The target is a phosphomannomutase from Halorubraceae, possibly a single domain of the enzyme: MTALVAAEGSLAEQVASVTTYPIQRRSIEADDKAAVMERVAETLRDAYDDVTAIDGVRVSTADGWALVRPSGTQPLIRITAEAKTESTADDLLAATVDRVEAARE

The starting binder is a nanobody (VHH): QVQLQESGGGLVQPGGSLRLSCAASGDVSSIRVIGWYRQSPGKQRELVATILRNGDTDHVYSVKGRFTISRENAKNAWYLQMNSLKPEDTGVYYCHARLSLDDSSWGQGTQVTVSS

Structure prediction before any mutation:
């Protein structure tokens, strides 16, 4: 398969991957990121059925997903949510923010 | 601006039930997430259940199967049905409304005491 043919087949896959769902983001201050992330992982696994914790904590639902990750260098925890509609992404982000804020205490 | 009023707390024996209510007024249509939190004596406040606008709910494992968060749209009210209550469920229960990432409101809380 030539580079042009691979690019065209890959373009169809890339177009499918850029048929984007809305993504919403929020950063939350946290001095002890490791401790907060440990509690976040605990509470999210406790509250949701589909959770993975590889380089952060990812929650998947039927409507979308959220990812909670510590910033590498800043005292911040970053939250990302994606869903099929902007309203659902906003709501999932809001719910995840509440979980992270609760864990930061 | 949203104001929240909890009610339904009280003293109950282990194994008993209570239904907490959260009545909202003000900009209720802007509420994205309602959460029930509890603060047990000597512990940090924890988020035990949430409900999103689309009706999706979650409950932490310690209350799953015993507590159910719900909503009654006609009354701008949310509930926490608490069954099979245990002494460790004792605490002050707060309703919390998330309107936006930077805008949320707390109720004043209602005491739940589970004691034999």
């Amino acid at each position: 398969m030539t580079a042009l043919v691979a690019a065209e087949g890959s373009l169809a896959e890339q177009v499918a991957s850029v048929t984007t769902y809305p993504i919403q983001r929020r950063s939350i201050e946290a001095d002890d990121k490791a401790a907060v992330m440990e509690r976040v992982a605990e509470t999210l696994r406790d509250a949701y059925d589909d959770v993975t914790a590889i380089d952060g904590v990812r929650v998947s639902t039927a409507d979308g997903w959220a990812l909670v990750r510590p910033s590498g260098t800043q005292p911040l925890i970053r939250i990302t949510a994606e869903a099929k509609t902007e309203s659902t992404a906003d709501d999932l982000l809001a719910a995840t923010v509440d979980r992270v804020e609760a864990a930061r205490e | 601006q949203v104001q929240l009023q909890e009610s339904g707390g009280g003293l109950v024996q282990p194994g008993g039930s209570l239904r907490l209510s959260c009545a909202a007024s003000g900009d209720v249509s802007s509420i994205r997430v309602i959460g029930w939190y509890r603060q047990s004596p000597g512990k940090q406040r924890e988020l035990v259940a949430t409900i999103l606008r689309n009706g999706d709910t979650d409950h932490v494992y310690s209350v799953k199967g015993r507590f159910t968060i719900s909503r009654e749209n006609a009354k701008n009210a949310w509930y926490l049905q608490m069954n099979s209550l245990k002494p460790e469920d004792t605490g002050v229960y707060y309703c919390h409304a998330r309107l936006s990432l930077d805008d949320s409101s707390w109720g004043q809380g209602t005491q739940v005491t589970v004691s034999s």

Residues are numbered sequentially along each chain, with no antibody numbering scheme. The site centers on a helical stretch of the target from Ser87 to Ala102, where the acidic Asp90, Asp91, Asp98 and Glu101 lie among small or hydrophobic residues and the basic Arg99. Around it are Arg25 and Arg26 on a strand, the segment from Asp46 to Asp49, and the loop residues Asp63 and Glu105. The nanobody meets this surface with its three CDR loops and part of its framework.

Each variant is compared with the template, the best design up to that point. All structures and binding effects described here come from computation and would have to be confirmed by experiment.

## Variant 1: Arg32 to Asn

Mutating Arg32 to Asn in CDR1 is predicted to diminish binding sharply. The arginine forms salt bridges with target Asp90 and Asp91, whereas the shorter, neutral asparagine only hydrogen-bonds to and lies against Asp91. Binder Arg53 gains packing on Asp91, but framework Leu47 loses its contact with target Asp98 and its backbone hydrogen bond to target Arg99. The penalty may therefore reflect a wider disturbance and cannot be assigned simply to the lost charge.

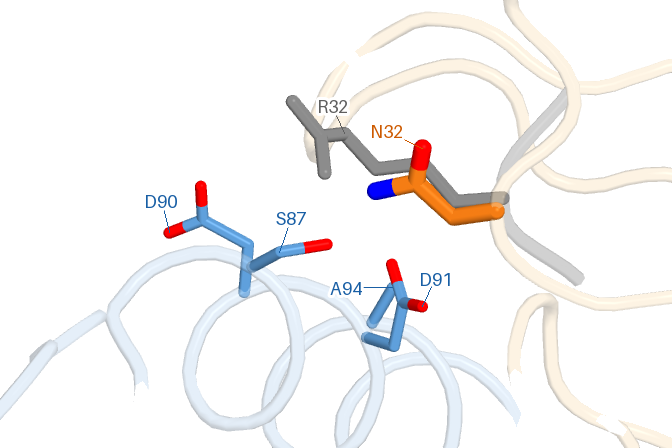
Binder Arg32 to Asn near target Ser87, Asp90, Asp91 and Ala94, with the old side chain in gray, the new one in orange and target residues in blue. The close-ups each come from a single predicted structure, whose polar contacts are dashed; the text follows the consensus of the predictions, so the two can differ.

## Variant 2: Leu99 to Ile and Ser104 to Lys

With Leu99 to Ile and Ser104 to Lys, both in CDR3, the nanobody is predicted to bind better. Binder position 99 has no lasting contact with the target as either residue. Ser104 also has none, but the longer, positive lysine reaches target Glu101 and forms a salt bridge. That pairing is the likely source of the gain, although the mutations are not tested separately. Both enter the template.

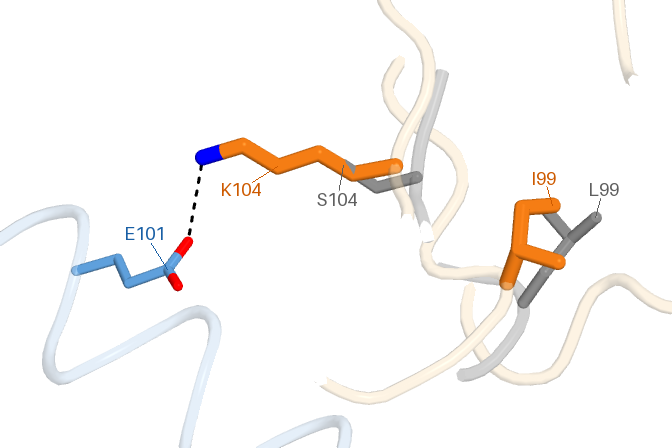
Binder Ser104 to Lys and Leu99 to Ile, shown with target Glu101.

## Variant 3: Thr50 to Asn and Leu101 to Phe

Combining Thr50 to Asn in CDR2 with Leu101 to Phe in CDR3 is computed to be highly unfavorable. The nanobody adopts a different pose, in which position 50 trades a glancing contact with target Arg99 for one with target Ala102. The bulkier Phe101 still lies against target Arg26, but has Val97 as its other partner in place of Leu93. Either mutation could drive the rearrangement, and neither is kept.

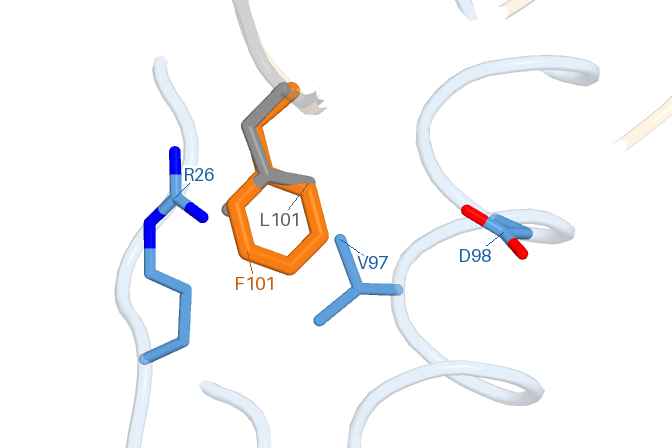
Binder Leu101 to Phe near target Arg26, Val97 and Asp98, with the old binder overlaid on the new pose.

## Variant 4: Asp56 to Glu

Asp56 to Glu in CDR2 leaves predicted binding essentially unchanged. The aspartate sits close to target Asp63, a pairing of like charges. Glutamate no longer makes that approach, but it retains the negative charge and only grazes target Thr61, so it appears to offer no useful interaction in exchange. The template keeps Asp56.

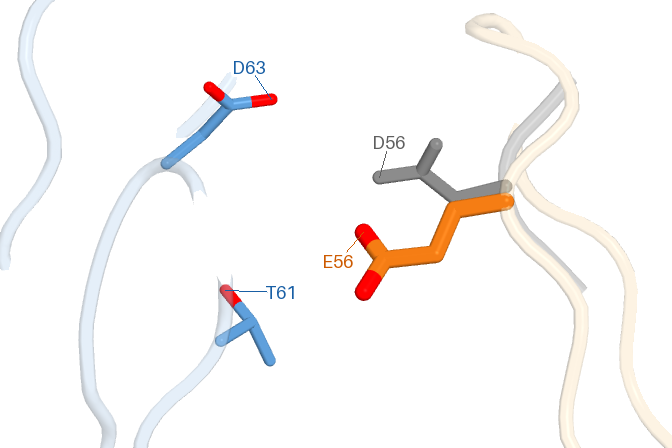
Binder Asp56 to Glu beside target Thr61 and Asp63.

## Variant 5: Arg98 to Met

Arg98 to Met in CDR3 is predicted to destabilize the complex severely. In the template, this arginine lies against target Ala94 and Asp98 and forms salt bridges with Asp98 and Glu101. Methionine has a long, flexible side chain but cannot pair with carboxylates, which suggests that the charged tip matters. The variant yields no reliable pose, so its contacts cannot be described, and it is discarded.

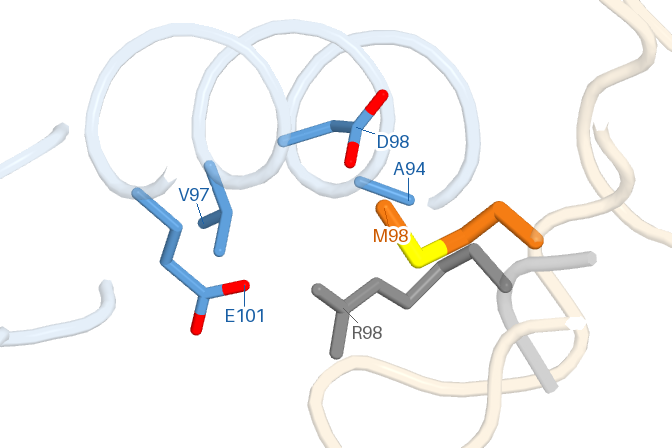
Binder Arg98 to Met with target Ala94, Val97, Asp98 and Glu101.

## Variant 6: Val33 to Met and His96 to Lys

The variant carrying Val33 to Met in CDR1 and His96 to Lys in CDR3 is predicted to bind much worse. Val33 normally rests on target Ala94 and Ala95, while His96 only brushes target Asp98. The mutated nanobody cannot be placed with confidence. A longer side chain might crowd the close fit against the alanines, but the lysine could equally be responsible. Both mutations are dropped.

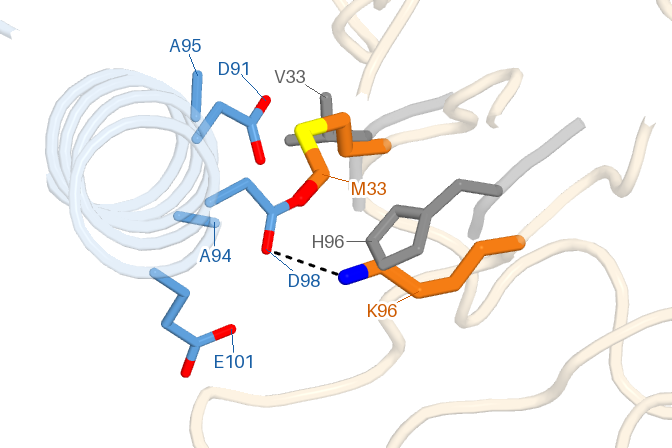
Binder Val33 to Met and His96 to Lys with target Asp91, Ala94, Ala95, Asp98 and Glu101.

## Variant 7: Leu52 to Arg

In CDR2, Leu52 to Arg is computed to be strongly unfavorable. Leucine packs against target Asp91. Arginine extends this contact to Leu92 and Ala95, yet forms no salt bridge with the aspartate. Meanwhile, binder Leu47 loses its interactions with target Asp98 and Arg99, and binder Tyr61 loses its backbone hydrogen bond to target Asp46. The larger side chain plausibly shifts the framework away from its partners. Leu52 is retained.

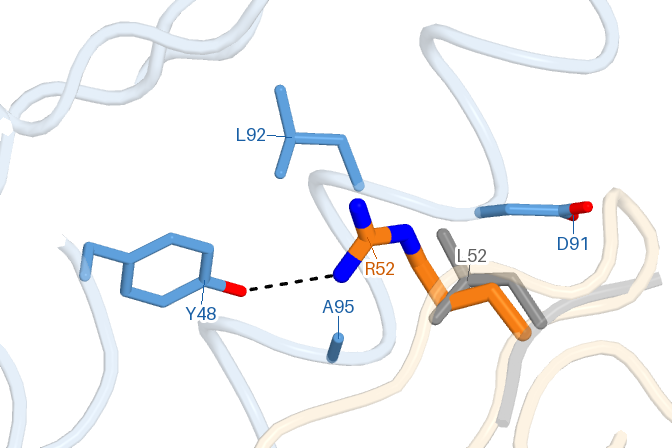
Binder Leu52 to Arg among target Tyr48, Asp91, Leu92 and Ala95.

## Variant 8: Arg32 to His

Predicted binding is about the same after Arg32 to His. In the current template, the arginine makes only marginal contact with target Asp90, Asp91 and Ala94, so there is apparently little to lose. Histidine packs against both aspartates, and binder Arg53 gains packing and a backbone hydrogen bond with Asp91. These additions bring no net computed benefit, and the template is unchanged.

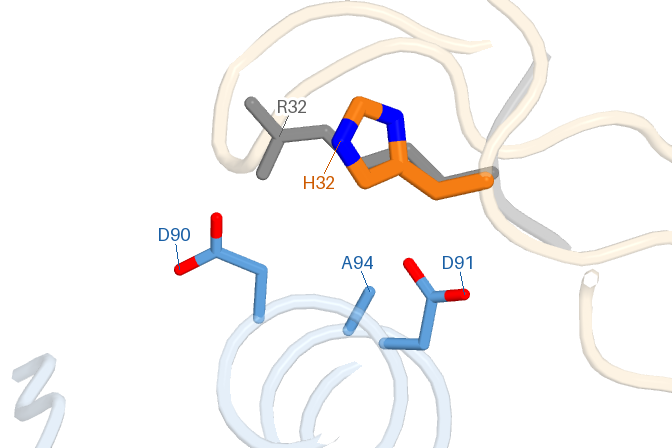
Binder Arg32 to His near target Asp90, Asp91 and Ala94.

## Variant 9: Asp102 to Ala

Replacing CDR3 Asp102 with Ala is predicted to diminish binding greatly. The aspartate forms a salt bridge with target Arg26, while alanine makes no persistent contact. New packing of binder Tyr61 on target Asp46 does not compensate. Although much of the site is acidic, this basic edge appears to need a negative partner, and Asp102 stays.

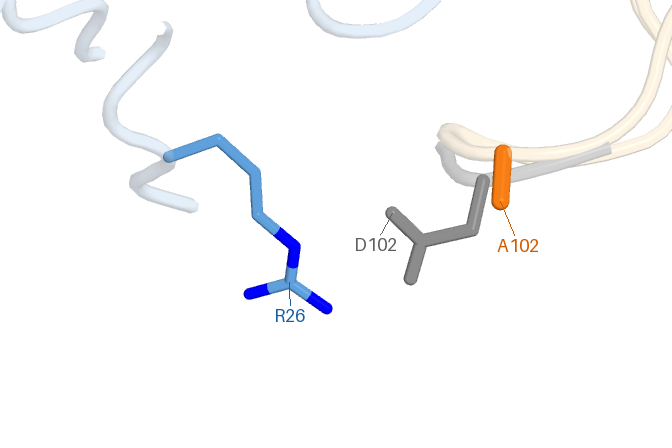
Binder Asp102 to Ala opposite target Arg26.

## Variant 10: Arg32 to Lys

Arg32 to Lys is computed to be roughly neutral. Where the arginine touches the helix only lightly, lysine packs on target Asp90 and Ala94 and forms a salt bridge with Asp90. Binder Asn54 also gains a hydrogen bond to target Asp63. The contacts alone do not explain the lack of improvement, but they suggest that an ion pair here is worth little. The mutation is not adopted.

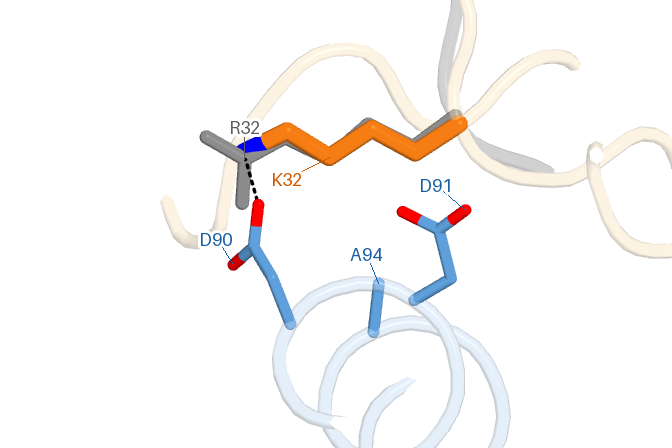
Binder Arg32 to Lys alongside target Asp90, Asp91 and Ala94.

## Variant 11: Leu52 to Ala and Leu101 to Ile

Together, Leu52 to Ala and Leu101 to Ile are predicted to destabilize the complex markedly. Ala52 loses the leucine's contact with target Asp91, whereas Ile101 preserves the packing on target Arg26 and Leu93. Binder Arg53 and Asn54 gain contacts with target Asp91 and Asp63, but the framework loses those of Gln44 with target Glu105 and of Leu47 with target Asp98 and Arg99. The gap left at position 52 is a plausible cause, though an effect of the branched isoleucine cannot be excluded. Both leucines remain.

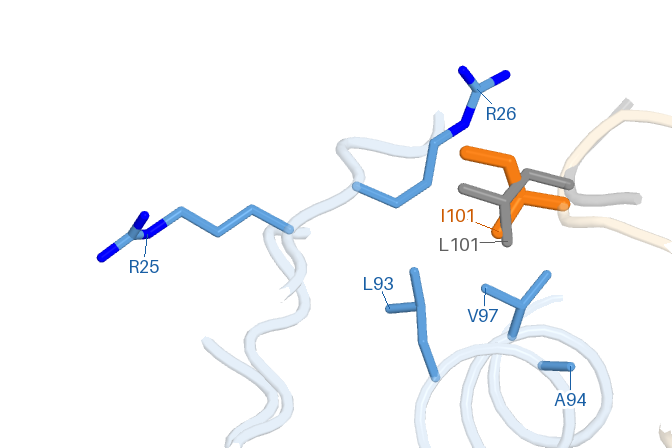
Binder Leu101 to Ile with target Arg25, Arg26, Leu93, Ala94 and Val97.

## Variant 12: Arg98 to Asn

With Arg98 to Asn, the nanobody is predicted to bind far worse. The short, neutral side chain keeps no steady contact with the target, giving up the packing on Ala94 and Asp98 and the salt bridges to Asp98 and Glu101. Hydrogen bonds from binder Arg53 to target Ser87 and from the binder Tyr61 backbone to target Asp46 also disappear. Polarity without reach or charge seems insufficient, and the template keeps Arg98.

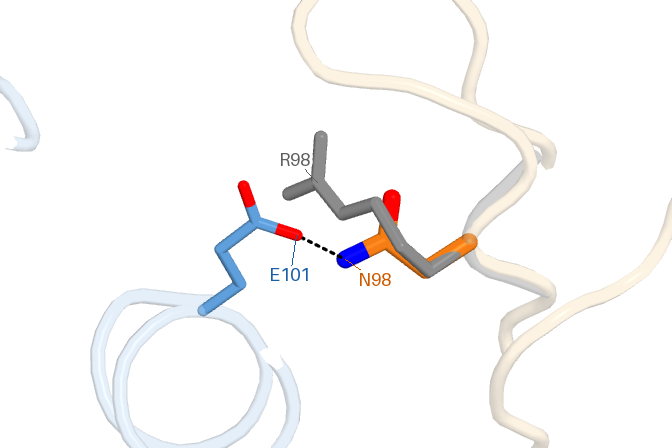
Binder Arg98 to Asn near target Glu101, with the old binder overlaid on the new pose.

## Variant 13: Asp58 to Ser

Asp58 to Ser in CDR2 is predicted to boost binding. The aspartate hydrogen-bonds to target Tyr48 and forms a salt bridge with target Arg99. Serine keeps the packing on Tyr48 and instead hydrogen-bonds to Arg99 and the backbone of target Ala47, while binder Asn54 gains a hydrogen bond to target Asp63. A small hydroxyl group may be easier to accommodate than a carboxylate on this largely acidic surface, even at the cost of a salt bridge. Ser58 joins the template.

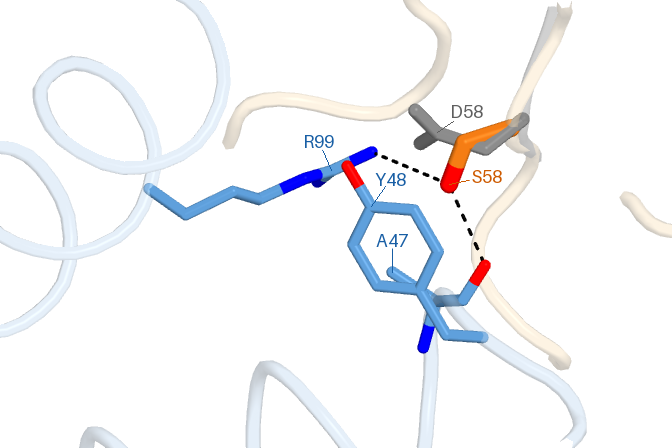
Binder Asp58 to Ser with target Ala47, Tyr48 and Arg99.

## Variant 14: Arg32 to Val

Arg32 to Val has no appreciable effect on predicted binding. The arginine now packs on target Ala94, and valine packs on Asp91 instead. As with histidine, the result suggests that a positive charge is dispensable here. The earlier penalty for asparagine may be specific to that side chain or to the starting design. Arg32 remains in the template.

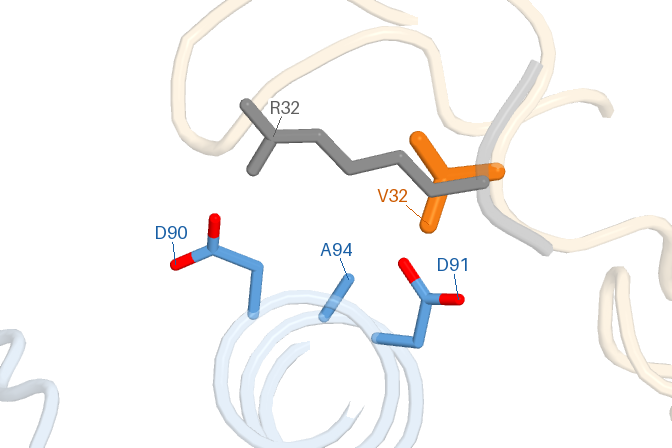
Binder Arg32 to Val next to target Asp90, Asp91 and Ala94.

## Variant 15: Arg98 to Trp

Arg98 to Trp is computed to be very unfavorable. No dependable pose emerges to replace the arginine's packing on target Ala94 and Asp98 and its salt bridges with Asp98 and Glu101. Like methionine and asparagine, tryptophan is uncharged, and the shared result points to a need for a long cationic side chain. The variant is set aside.

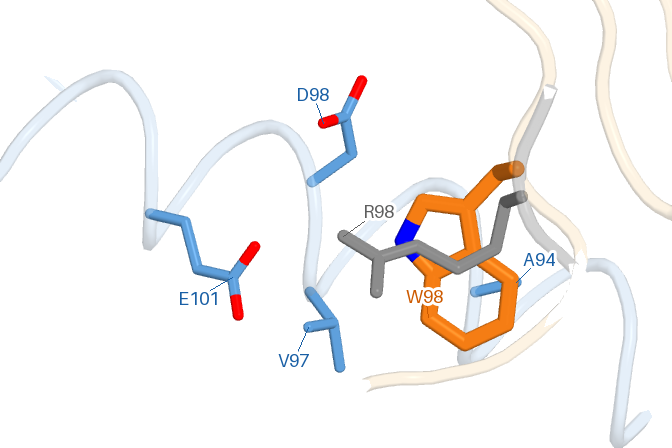
Binder Arg98 to Trp with target Ala94, Val97, Asp98 and Glu101.

## Variant 16: Asp56 to Ser

Asp56 to Ser is predicted to stabilize the complex. Serine replaces the like-charge approach to target Asp63 with a hydrogen bond to the same residue. The contrast with glutamate suggests that the benefit comes from removing the negative charge, supplying a hydrogen-bond donor, or both. The mutation is carried forward.

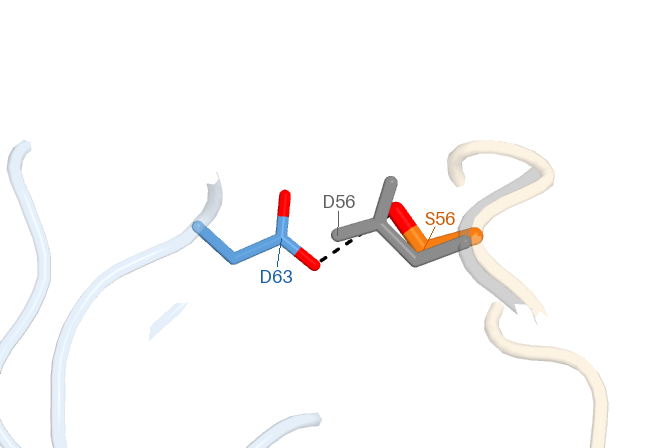
Binder Asp56 to Ser facing target Asp63.

## Final design and requirements of the site

The best design overall is variant 16: QVQLQESGGGLVQPGGSLRLSCAASGDVSSIRVIGWYRQSPGKQRELVATILRNGSTSHVYSVKGRFTISRENAKNAWYLQMNSLKPEDTGVYYCHARISLDDKSWGQGTQVTVSS

It combines Asp56 to Ser, Asp58 to Ser, Leu99 to Ile and Ser104 to Lys. It is predicted to bind far better than the starting nanobody, and its interface is modelled with confidence.

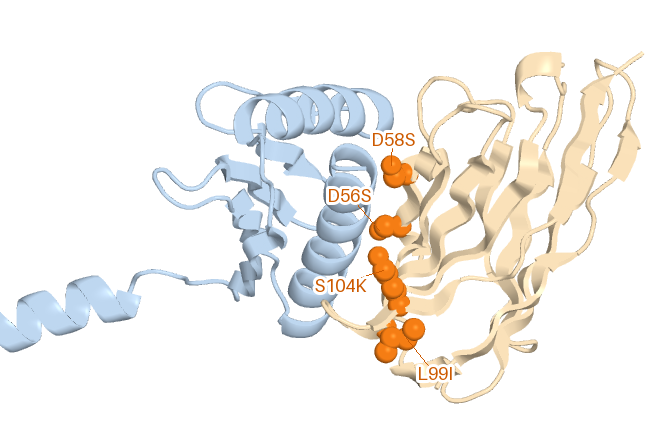
The final complex, with the target in pale blue, the binder in pale orange and side chains that differ from the start as orange spheres.

The predictions favor charges matched to each part of the site. In CDR3, these are Arg98 against target Asp98 and Glu101, Asp102 against target Arg26, and probably Lys104 against target Glu101. In CDR2, they favor small, neutral hydrogen-bonding residues, with Ser56 facing target Asp63 and Ser58 meeting target Ala47, Tyr48 and Arg99. Binder Arg53 keeps its salt bridge to target Asp91 but is never varied.

The favored designs also retain medium-sized aliphatic side chains: Leu52 on target Asp91, Val33 on target Ala94 and Ala95, and Leu101 on target Arg26 and Leu93. Evidence for the last two comes only from paired mutations. Position 32 is more permissive, with Arg, His, Lys and Val performing alike, although Asn is disfavored in the starting design.

The predictions argue against uncharged residues at binder positions 98 and 102, acidic residues at 56 and 58, and arginine at 52. They also suggest protecting the framework contacts of Leu47 with target Asp98 and Arg99 and of Tyr61 with target Asp46, since their loss repeatedly accompanies large drops in computed binding.